The starting design is an antibody Fv whose position on its target, an acyl carrier protein from the Bacteroidota/Chlorobiota group, cannot be modelled with confidence.

Target sequence: MKEKIIGIMAEVFEMPINEFPTEITQGNIENWDSLKHLNLIVELEDAFDKSFEPEEIGEMTSMDKIIEMIEK

Starting design: VH: QVQLVQSGAEVKKPGASVKVSCKASGYTSTERRINWVRQAPGQGLEWMGWIYMEHELTDYAQKVQGRVTMTADTSTSTAYMDLRSLRSDDTAVYYCARRKGGTVNYAFYVWGQGTTVTVSS VL: DIVMTQTPLSLSVTPGQPASISCKSSQSLLSSGGIDYLYWYLQKPGQPPQLLIYETSNRDSGVPDRFSGSGSGTDFTLKISRVEAEDVGIYYCMQVHNFRYTFGQGTKVEIK

Here is the predicted structure of the unmutated complex.
């Protein structure tokens, strides 16, 4: 699961996989702005066949929260 | 199996508008982004844009920006492409297409049957 | 915008002989994840396009092994080891970057 999410993030953030920090959070990734966040959510919904509520979208700002919301 | 079924052929005069529909049907629809691709007679494929139906996010190719509006009705799983101020060079077959859901593969796996739009005076 | 250029634009092949189609991009297609997002489609007469190859070299399910894709960066190739009558049509390469798509001009393949 995590590798699939990182692959999506690399494409959305236009960022090489080897440049991702150990702890993947919005605060740790400069390219993760509001527009890219919405694009990330869209791609995660498609990839995992999910529909996230606005409240969930706002919380999905780290790898751990993203995994939690996909597995929910 | 997922299918994309489009509205029928249209004949229009220059300056008019056309609205093509694309209904997703099948057991499970996991891809929510519908792409529109057109093909003029004897010409290649041209991507026009996409709509992400659930949030109605859109992105349009530069060539049609300002003349196209893509909308959706999620209750009927139907996407629409409205092209305004038609010109003779808008004569084409218009396809809707989608990715395979549940993957990160960006290929268009499912294509509608195509809708022929003819613009002539 | 990334421009995709195919050569040749038309190809006439004796049945059973090989065919090769080149696709060149105006800039590198190598993604941040190390994947070249380059795709090949076949459009048979009167039909919508159908996927042949995804991500440069992977055949889609049901695509015969006589089709192969290769390349990286800006230069990509589709090869048909032995052209058959059912392979007639127009072949397109396609790229995606930031969810925006562009196609090559197409290569018409005919049986000689």
């Amino acid at each position: 699961m995590k590798e699939k999410i990182i692959g999506i993030m690399a494409e959305v953030f236009e960022m090489p996989i080897n440049e991702f920090p150990t702890e993947i959070t919005q605060g740790n990734i400069e390219n993760w702005d509001s527009l890219k966040h919405l694009n990330l959510i869209v791609e995660l919904e498609d990839a995992f066949d999910k529909s996230f509520e606005p409240e969930e979208i706002g919380e999905m700002t780290s790898m751990d929260k993203i995994i939690e919301m996909i597995e929910k | 199996q997922v299918q994309l079924v489009q509205s029928g052929a249209e004949v229009k005069k220059p300056g008019a508008s056309v609205k093509v529909s694309c209904k997703a049907s099948g057991y499970t629809s996991t891809e929510r982004r519908i792409n529109w691709v057109r093909q003029a007679p004897g010409q290649g494929l041209e991507w026009m844009g996409w709509i992400y139906m659930e949030h109605e996010l859109t992105d349009y190719a530069q060539k049609v920006q300002g003349r196209v509006t893509m909308t959706a009705d999620t209750s009927t799983s139907t996407a629409y492409m409205d092209l305004r101020s038609l010109r003779s060079d808008d004569t084409a077959v218009y396809y809707c297409a989608r990715r395979k859901g549940g993957t990160v593969n960006y290929a268009f796996y499912v294509w509608g049957q195509g809708t022929t739009v003819t613009v002539s005076s | 915008d990334i421009v995709m250029t195919q050569t040749p634009l038309s190809l006439s092949v004796t049945p059973g002989q090989p065919a090769s189609i080149s696709c060149k991009s105006s800039q590198s297609l190598l993604s941040s994840g190390g994947i070249d997002y380059l795709y090949w489609y076949l459009q048979k007469p009167g039909q919508p396009p159908q996927l042949l190859i995804y991500e440069t070299s992977n055949r889609d399910s049901g695509v015969p092994d006589r089709f192969s894709g290769s390349g990286s960066g800006t230069d990509f190739t589709l090869k048909i080891s032995r052209v058959e009558a059912e392979d007639v049509g127009i072949y397109y390469c396609m790229q995606v970057h930031n969810f925006r798509y562009t196609f090559g001009q197409g290569t018409k393949v005919e049986i000689k």

HC and LC mark the antibody's heavy and light chains, each numbered sequentially. All structures and binding effects described here are computed rather than measured. Each variant is made from the best design so far and compared with it.

## Variant 1: CDR-L1

What follows from changing LC Ser31 to Val and LC Tyr37 to Phe?

Prediction: The variant comes out behind the starting design. Both substitutions remove a hydroxyl and make the loop more hydrophobic, but neither design has a reliable placement, so contacts cannot explain the result.

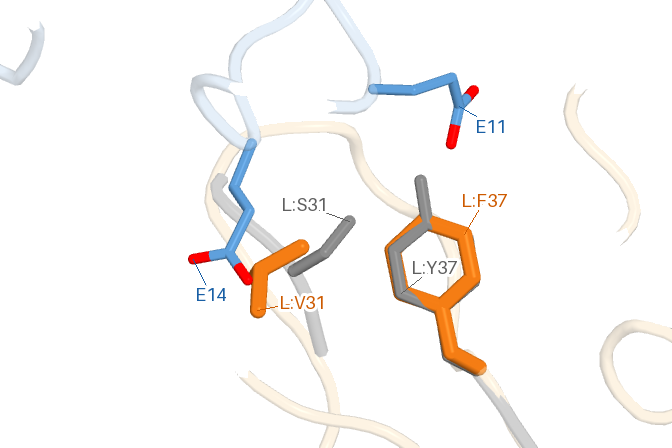
LC Ser31 to Val and LC Tyr37 to Phe near target Glu11 and Glu14, with the old binder laid onto the new pose (old side chains gray, new orange, target blue). Each close-up shows one of several predicted models, with close polar atoms joined by dashes; the discussion ignores those that don't recur across predictions.

## Variant 2: CDR-H2

How does HC Tyr52 to Phe fare alone?

Prediction: It is computed to be unfavorable. Only the hydroxyl is removed, which suggests that this group is useful, although the uncertain binding geometry leaves its partner unknown.

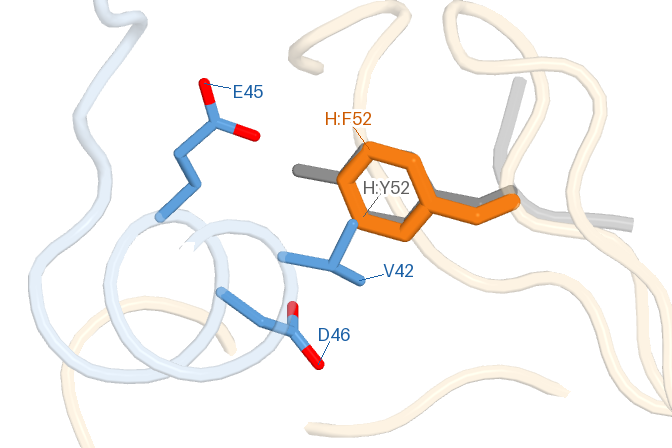
HC Tyr52 to Phe beside target Val42, Glu45 and Asp46.

## Variant 3: CDR-H2 and CDR-L1

What if HC Tyr52 to Arg accompanies LC Tyr37 to Asn?

Prediction: This pair comes out behind. One aromatic ring gives way to a flexible cation, the other to a short amide. No dependable pose emerges, and neither substitution can be blamed individually.

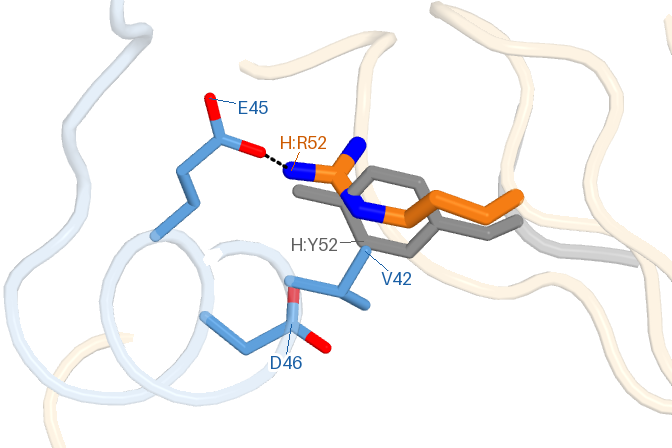
HC Tyr52 to Arg with target Val42, Glu45 and Asp46.

## Variant 4: CDR-H2 and CDR-H3

What is the effect of HC Tyr52 to Asp with HC Tyr106 to Phe?

Prediction: The computed effect is unfavorable. An added carboxylate may suit this acidic target poorly, and a hydroxyl also disappears from CDR-H3. With the complex still uncertain, these are chemical guesses.

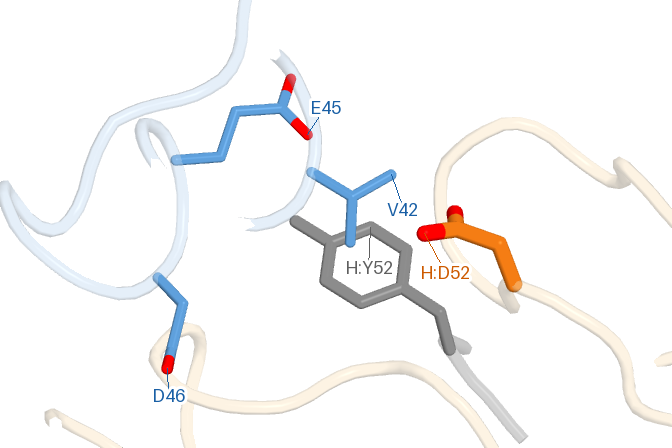
HC Tyr52 to Asp near target Val42, Glu45 and Asp46.

## Variant 5: CDR-H2 and CDR-H3

Where do HC His55 to Tyr and HC Tyr106 to Arg leave the design?

Prediction: It comes out behind, so the start remains the best design so far. A larger ring and an extra positive charge yield no settled placement, leaving no contacts to interpret.

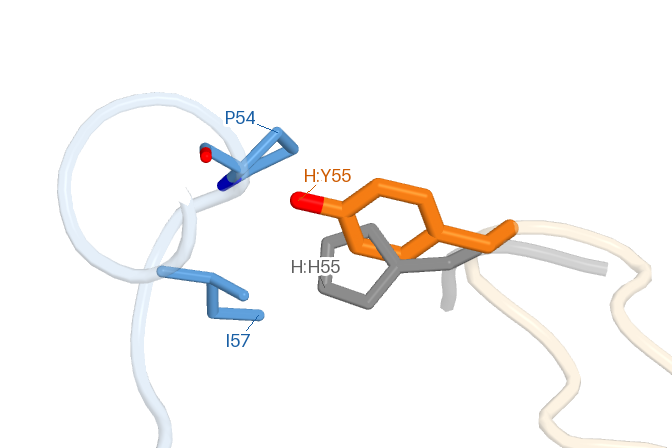
HC His55 to Tyr near target Pro54 and Ile57, with the old binder laid onto the new pose.

## Variant 6: CDR-L1

What happens with LC Ser31 to Gly and LC Gly33 to Ser?

Prediction: The variant comes out ahead, and both substitutions are carried forward. The antibody now has a well-defined pose. LC Ser33 rests against target Gly7 and Glu11, on a helix, and hydrogen bonds to that glutamate through both side chain and backbone. LC Gly31 only grazes the same glutamate. The new serine plausibly anchors the loop while the glycine lets it adjust, but their contributions are not separated.

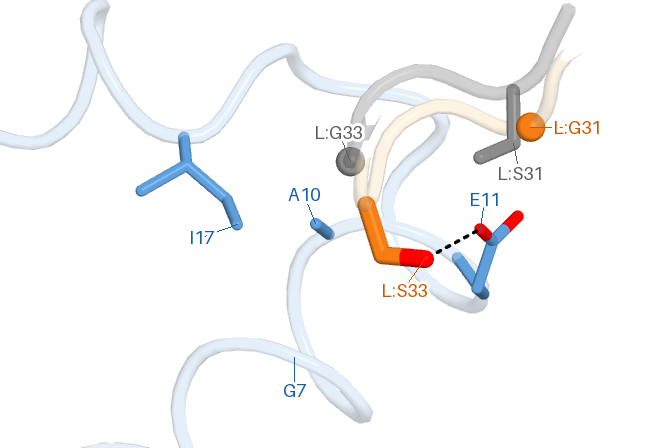
LC Ser31 to Gly and LC Gly33 to Ser with target Gly7, Ala10, Glu11 and Ile17.

## Variant 7: CDR-H2 and CDR-H3

How does the design respond to HC Glu54 to Lys and HC Tyr106 to Arg?

Prediction: The pair is computed to be favorable and joins the best design so far. HC Glu54 holds a negative charge close to target Glu45. Lysine instead packs against that residue, forms a salt bridge with it, and hydrogen bonds to target Ser51 and the Phe52 backbone in the adjoining loop.

Where HC Tyr106 merely brushes target Glu11 and Glu43, arginine lies against the former and pairs with the latter's charge. Better charge matching probably outweighs the loss of contact between LC Phe99 and target Val12, though neither substitution earns sole credit.

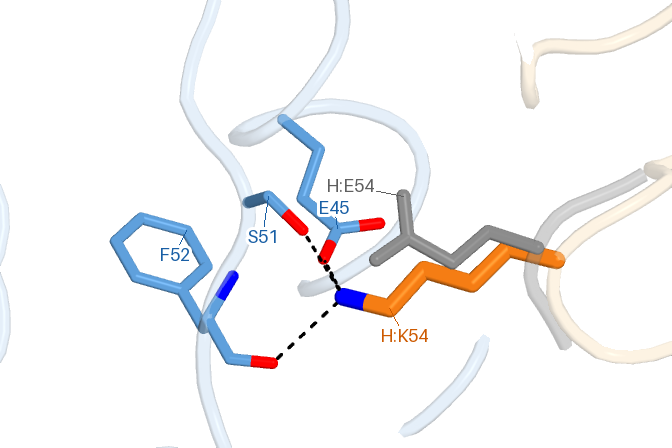
HC Glu54 to Lys beside target Glu45, Ser51 and Phe52.

## Variant 8: CDR-H1 and CDR-H3

What comes of HC Thr28 to Asn together with HC Arg99 to Gly?

Prediction: This variant falls behind. HC Arg99 forms salt bridges with target Glu43 and Asp46, whereas glycine keeps no consistent contact. LC Ser32 also loses its packing against target Met15. Either residue at HC position 28 only skims target Asp49, so the missing arginine is the likelier cause.

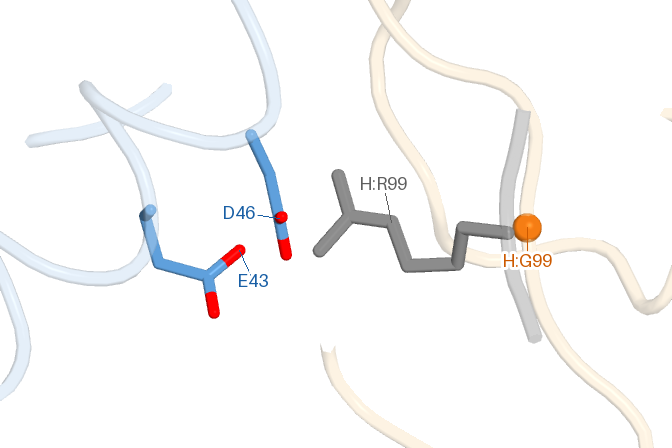
HC Arg99 to Gly with target Glu43 and Asp46.

## Variant 9: CDR-H1 and CDR-H2

How do HC Arg33 to Gly and HC Tyr52 to Ala fare?

Prediction: They are computed to be strongly unfavorable. The substitutions remove the salt bridge from HC Arg33 to target Glu43, along with a tyrosine that contacts target Val42 and hydrogen bonds to target Glu45. The pose becomes uncertain again, suggesting that one or both side chains help hold the antibody on this helix.

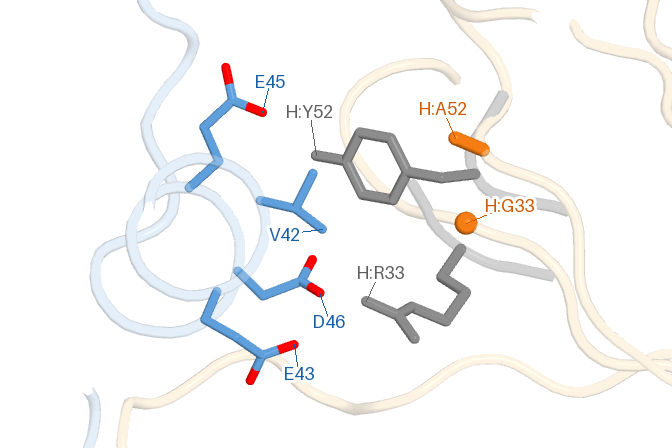
HC Arg33 to Gly and HC Tyr52 to Ala near target Val42, Glu43, Glu45 and Asp46, with the variant laid onto the earlier design's pose.

## Variant 10: CDR-H2 and CDR-H3

What results from HC His55 to Arg plus HC Gly102 to Val?

Prediction: The combination comes out behind. HC position 55 trades packing against target Leu38 for a salt bridge to target Glu45 and a hydrogen bond to the target Phe52 backbone. HC Val102 keeps a backbone hydrogen bond to target Lys4 and touches target Asp49, but loses glycine's backbone-to-backbone bond with target Asp46.

HC Arg32 and HC Lys54 also stop packing against target Glu45, and HC Arg32 loses its hydrogen bond to the target Lys50 backbone. The new salt bridge apparently cannot repay these losses.

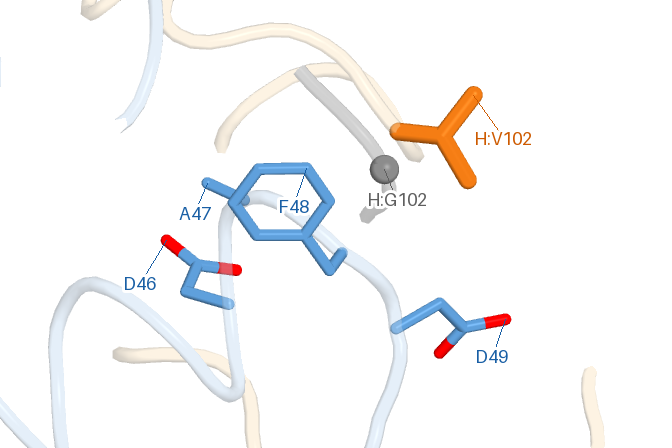
HC Gly102 to Val beside target Asp46, Ala47, Phe48 and Asp49.

## Variant 11: CDR-L1 and CDR-L3

What is the effect of LC Ser32 to Arg with LC Phe99 to Leu?

Prediction: The variant comes out about level and is not adopted. LC Arg32 retains serine's contacts with target Ala10, Glu14 and Met15 and its backbone hydrogen bond to target Glu11. Leucine, like phenylalanine, sits against target Glu43. These preserved contacts may explain the tie. Extra packing on target Glu11 and a new salt bridge from HC Arg33 to target Asp46 bring no evident net gain.

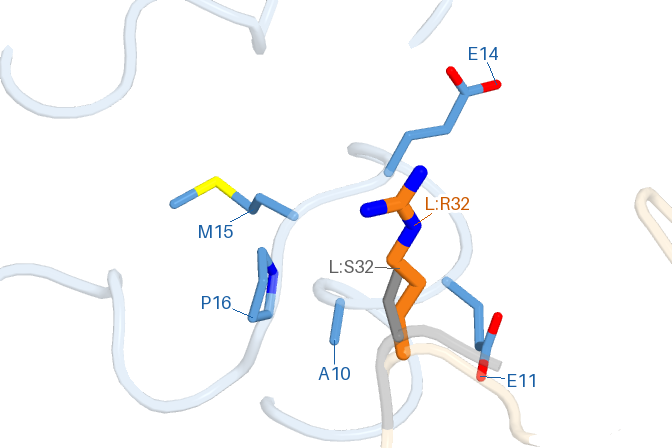
LC Ser32 to Arg with target Ala10, Glu11, Glu14, Met15 and Pro16.

## Variant 12: CDR-H2 and CDR-L3

Where do HC Lys54 to Arg and LC Phe99 to Tyr leave the design?

Prediction: It ends up behind the best design so far. HC Arg54 preserves the salt bridge to target Glu45 and the bond to the target Phe52 backbone. However, it no longer packs against that glutamate, and it touches target Ser51 without lysine's hydrogen bond. LC Tyr99 adds a hydrogen bond to target Glu43, and HC Arg32 gains contact with target Asp49. Lysine's compact charged tip may fit better, but these mixed changes do not settle the cause.

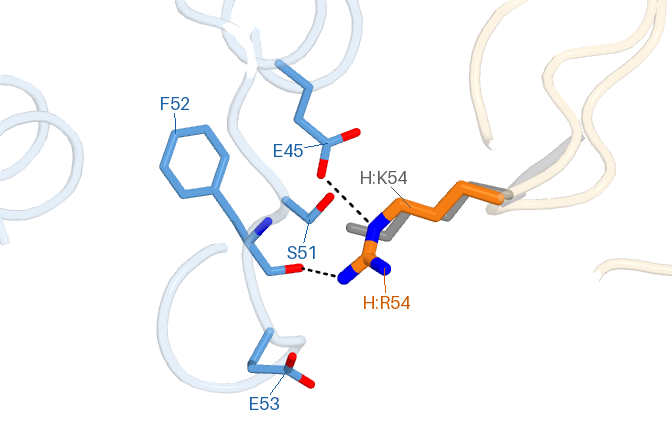
HC Lys54 to Arg near target Glu45, Ser51, Phe52 and Glu53.

## Variant 13: CDR-H3

How does HC Val104 to Thr fare alone?

Prediction: It is computed to be roughly neutral, and valine stays. Both side chains nestle against target Lys4 and Ile8. Their similar branched shape seems to matter more than whether one branch is a methyl or a hydroxyl.

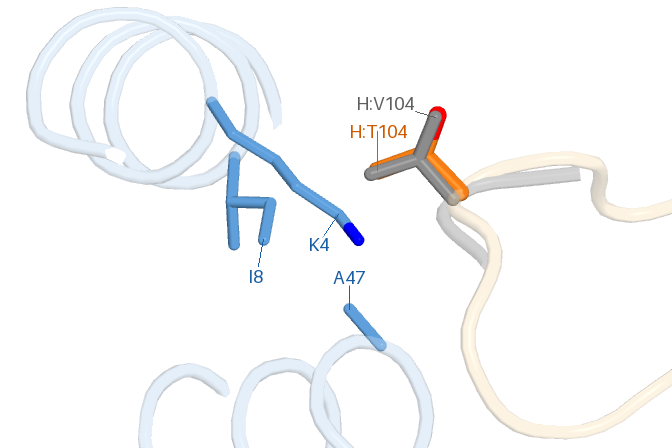
HC Val104 to Thr with target Lys4, Ile8 and Ala47.

## Variant 14: CDR-H2 and CDR-H3

What follows from HC Lys54 to Tyr and HC Gly102 to Asn?

Prediction: The variant comes out far behind and can no longer be placed reliably. Tyrosine cannot reproduce lysine's salt bridge to target Glu45. Asparagine may disturb the close approach that lets glycine's backbone hydrogen bond to target Lys4 and Asp46. Either or both could be responsible.

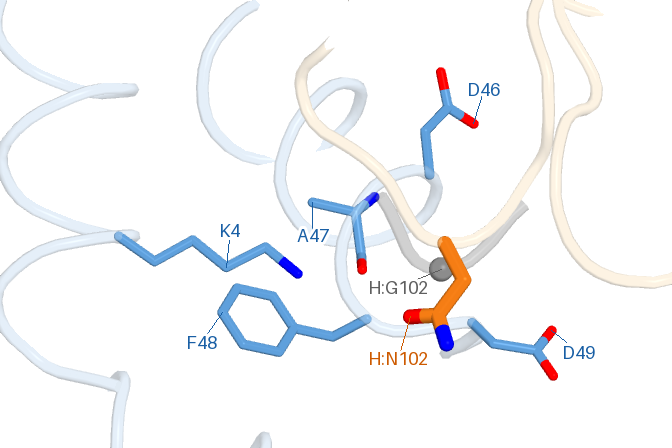
HC Gly102 to Asn near target Lys4, Asp46, Ala47, Phe48 and Asp49.

## Variant 15: CDR-H2

What does HC His55 to Tyr do alone?

Prediction: It is computed to be strongly favorable and is kept. Histidine packs against target Leu38. Tyrosine retains that contact, extends to target Val42 and hydrogen bonds to target Glu45. Its ring appears to suit the helix's hydrophobic patch while its hydroxyl reaches the neighboring acid. Elsewhere, LC Ser32 gains a hydrogen bond to the target Met15 backbone.

The same substitution belongs to the unfavorable pair in variant 5, so its benefit probably depends on an interface that is already established.

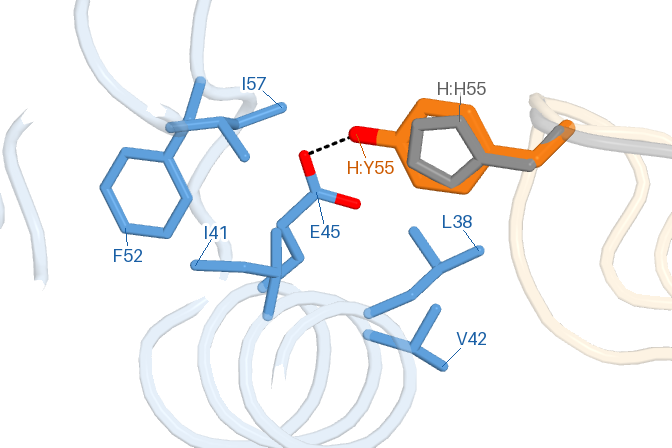
HC His55 to Tyr with target Leu38, Ile41, Val42, Glu45, Phe52 and Ile57.

## The resulting design

Variant 15 is the best design overall, far ahead of the start in the prediction and with a confidently modelled interface. It carries LC Ser31 to Gly, LC Gly33 to Ser, HC Glu54 to Lys, HC His55 to Tyr and HC Tyr106 to Arg.

Final design: VH: QVQLVQSGAEVKKPGASVKVSCKASGYTSTERRINWVRQAPGQGLEWMGWIYMKYELTDYAQKVQGRVTMTADTSTSTAYMDLRSLRSDDTAVYYCARRKGGTVNRAFYVWGQGTTVTVSS VL: DIVMTQTPLSLSVTPGQPASISCKSSQSLLGSSGIDYLYWYLQKPGQPPQLLIYETSNRDSGVPDRFSGSGSGTDFTLKISRVEAEDVGIYYCMQVHNFRYTFGQGTKVEIK

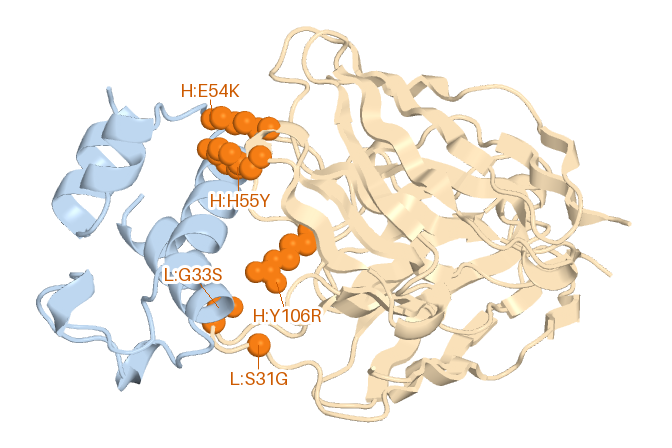
The whole final complex, with the target pale blue, the binder pale orange and side chains that differ from the start as orange spheres.

## What this target wants

The predictions favor positive side chains facing the target's acidic stretch. HC Arg33 pairs with target Glu43, HC Arg99 with target Glu43 and Asp46, HC Arg32 with target Asp46 and Asp49, and HC Lys54 with target Glu45. Beside them, tyrosines at HC positions 52 and 55 together cover target Leu38 and Val42 while hydrogen bonding to target Glu45.

Around target Glu11, the modelled interface favors hydrogen-bond donors: the LC Ser32 backbone, LC Ser33 and LC Tyr37. HC Arg106 also packs there, although its salt bridge to target Glu43 is absent from the final model. HC Gly102 and HC Thr103 bond backbone to backbone with target Asp46 and Ala47, and either valine or threonine suits HC position 104.

The predictions argue against placing an acid near target Glu45, stripping out the salt-bridging arginines, or replacing HC Tyr52, HC Lys54 or HC Gly102. Of these cautions, only the one for HC Tyr52 has support from a lone substitution; the others are inferred from pairs.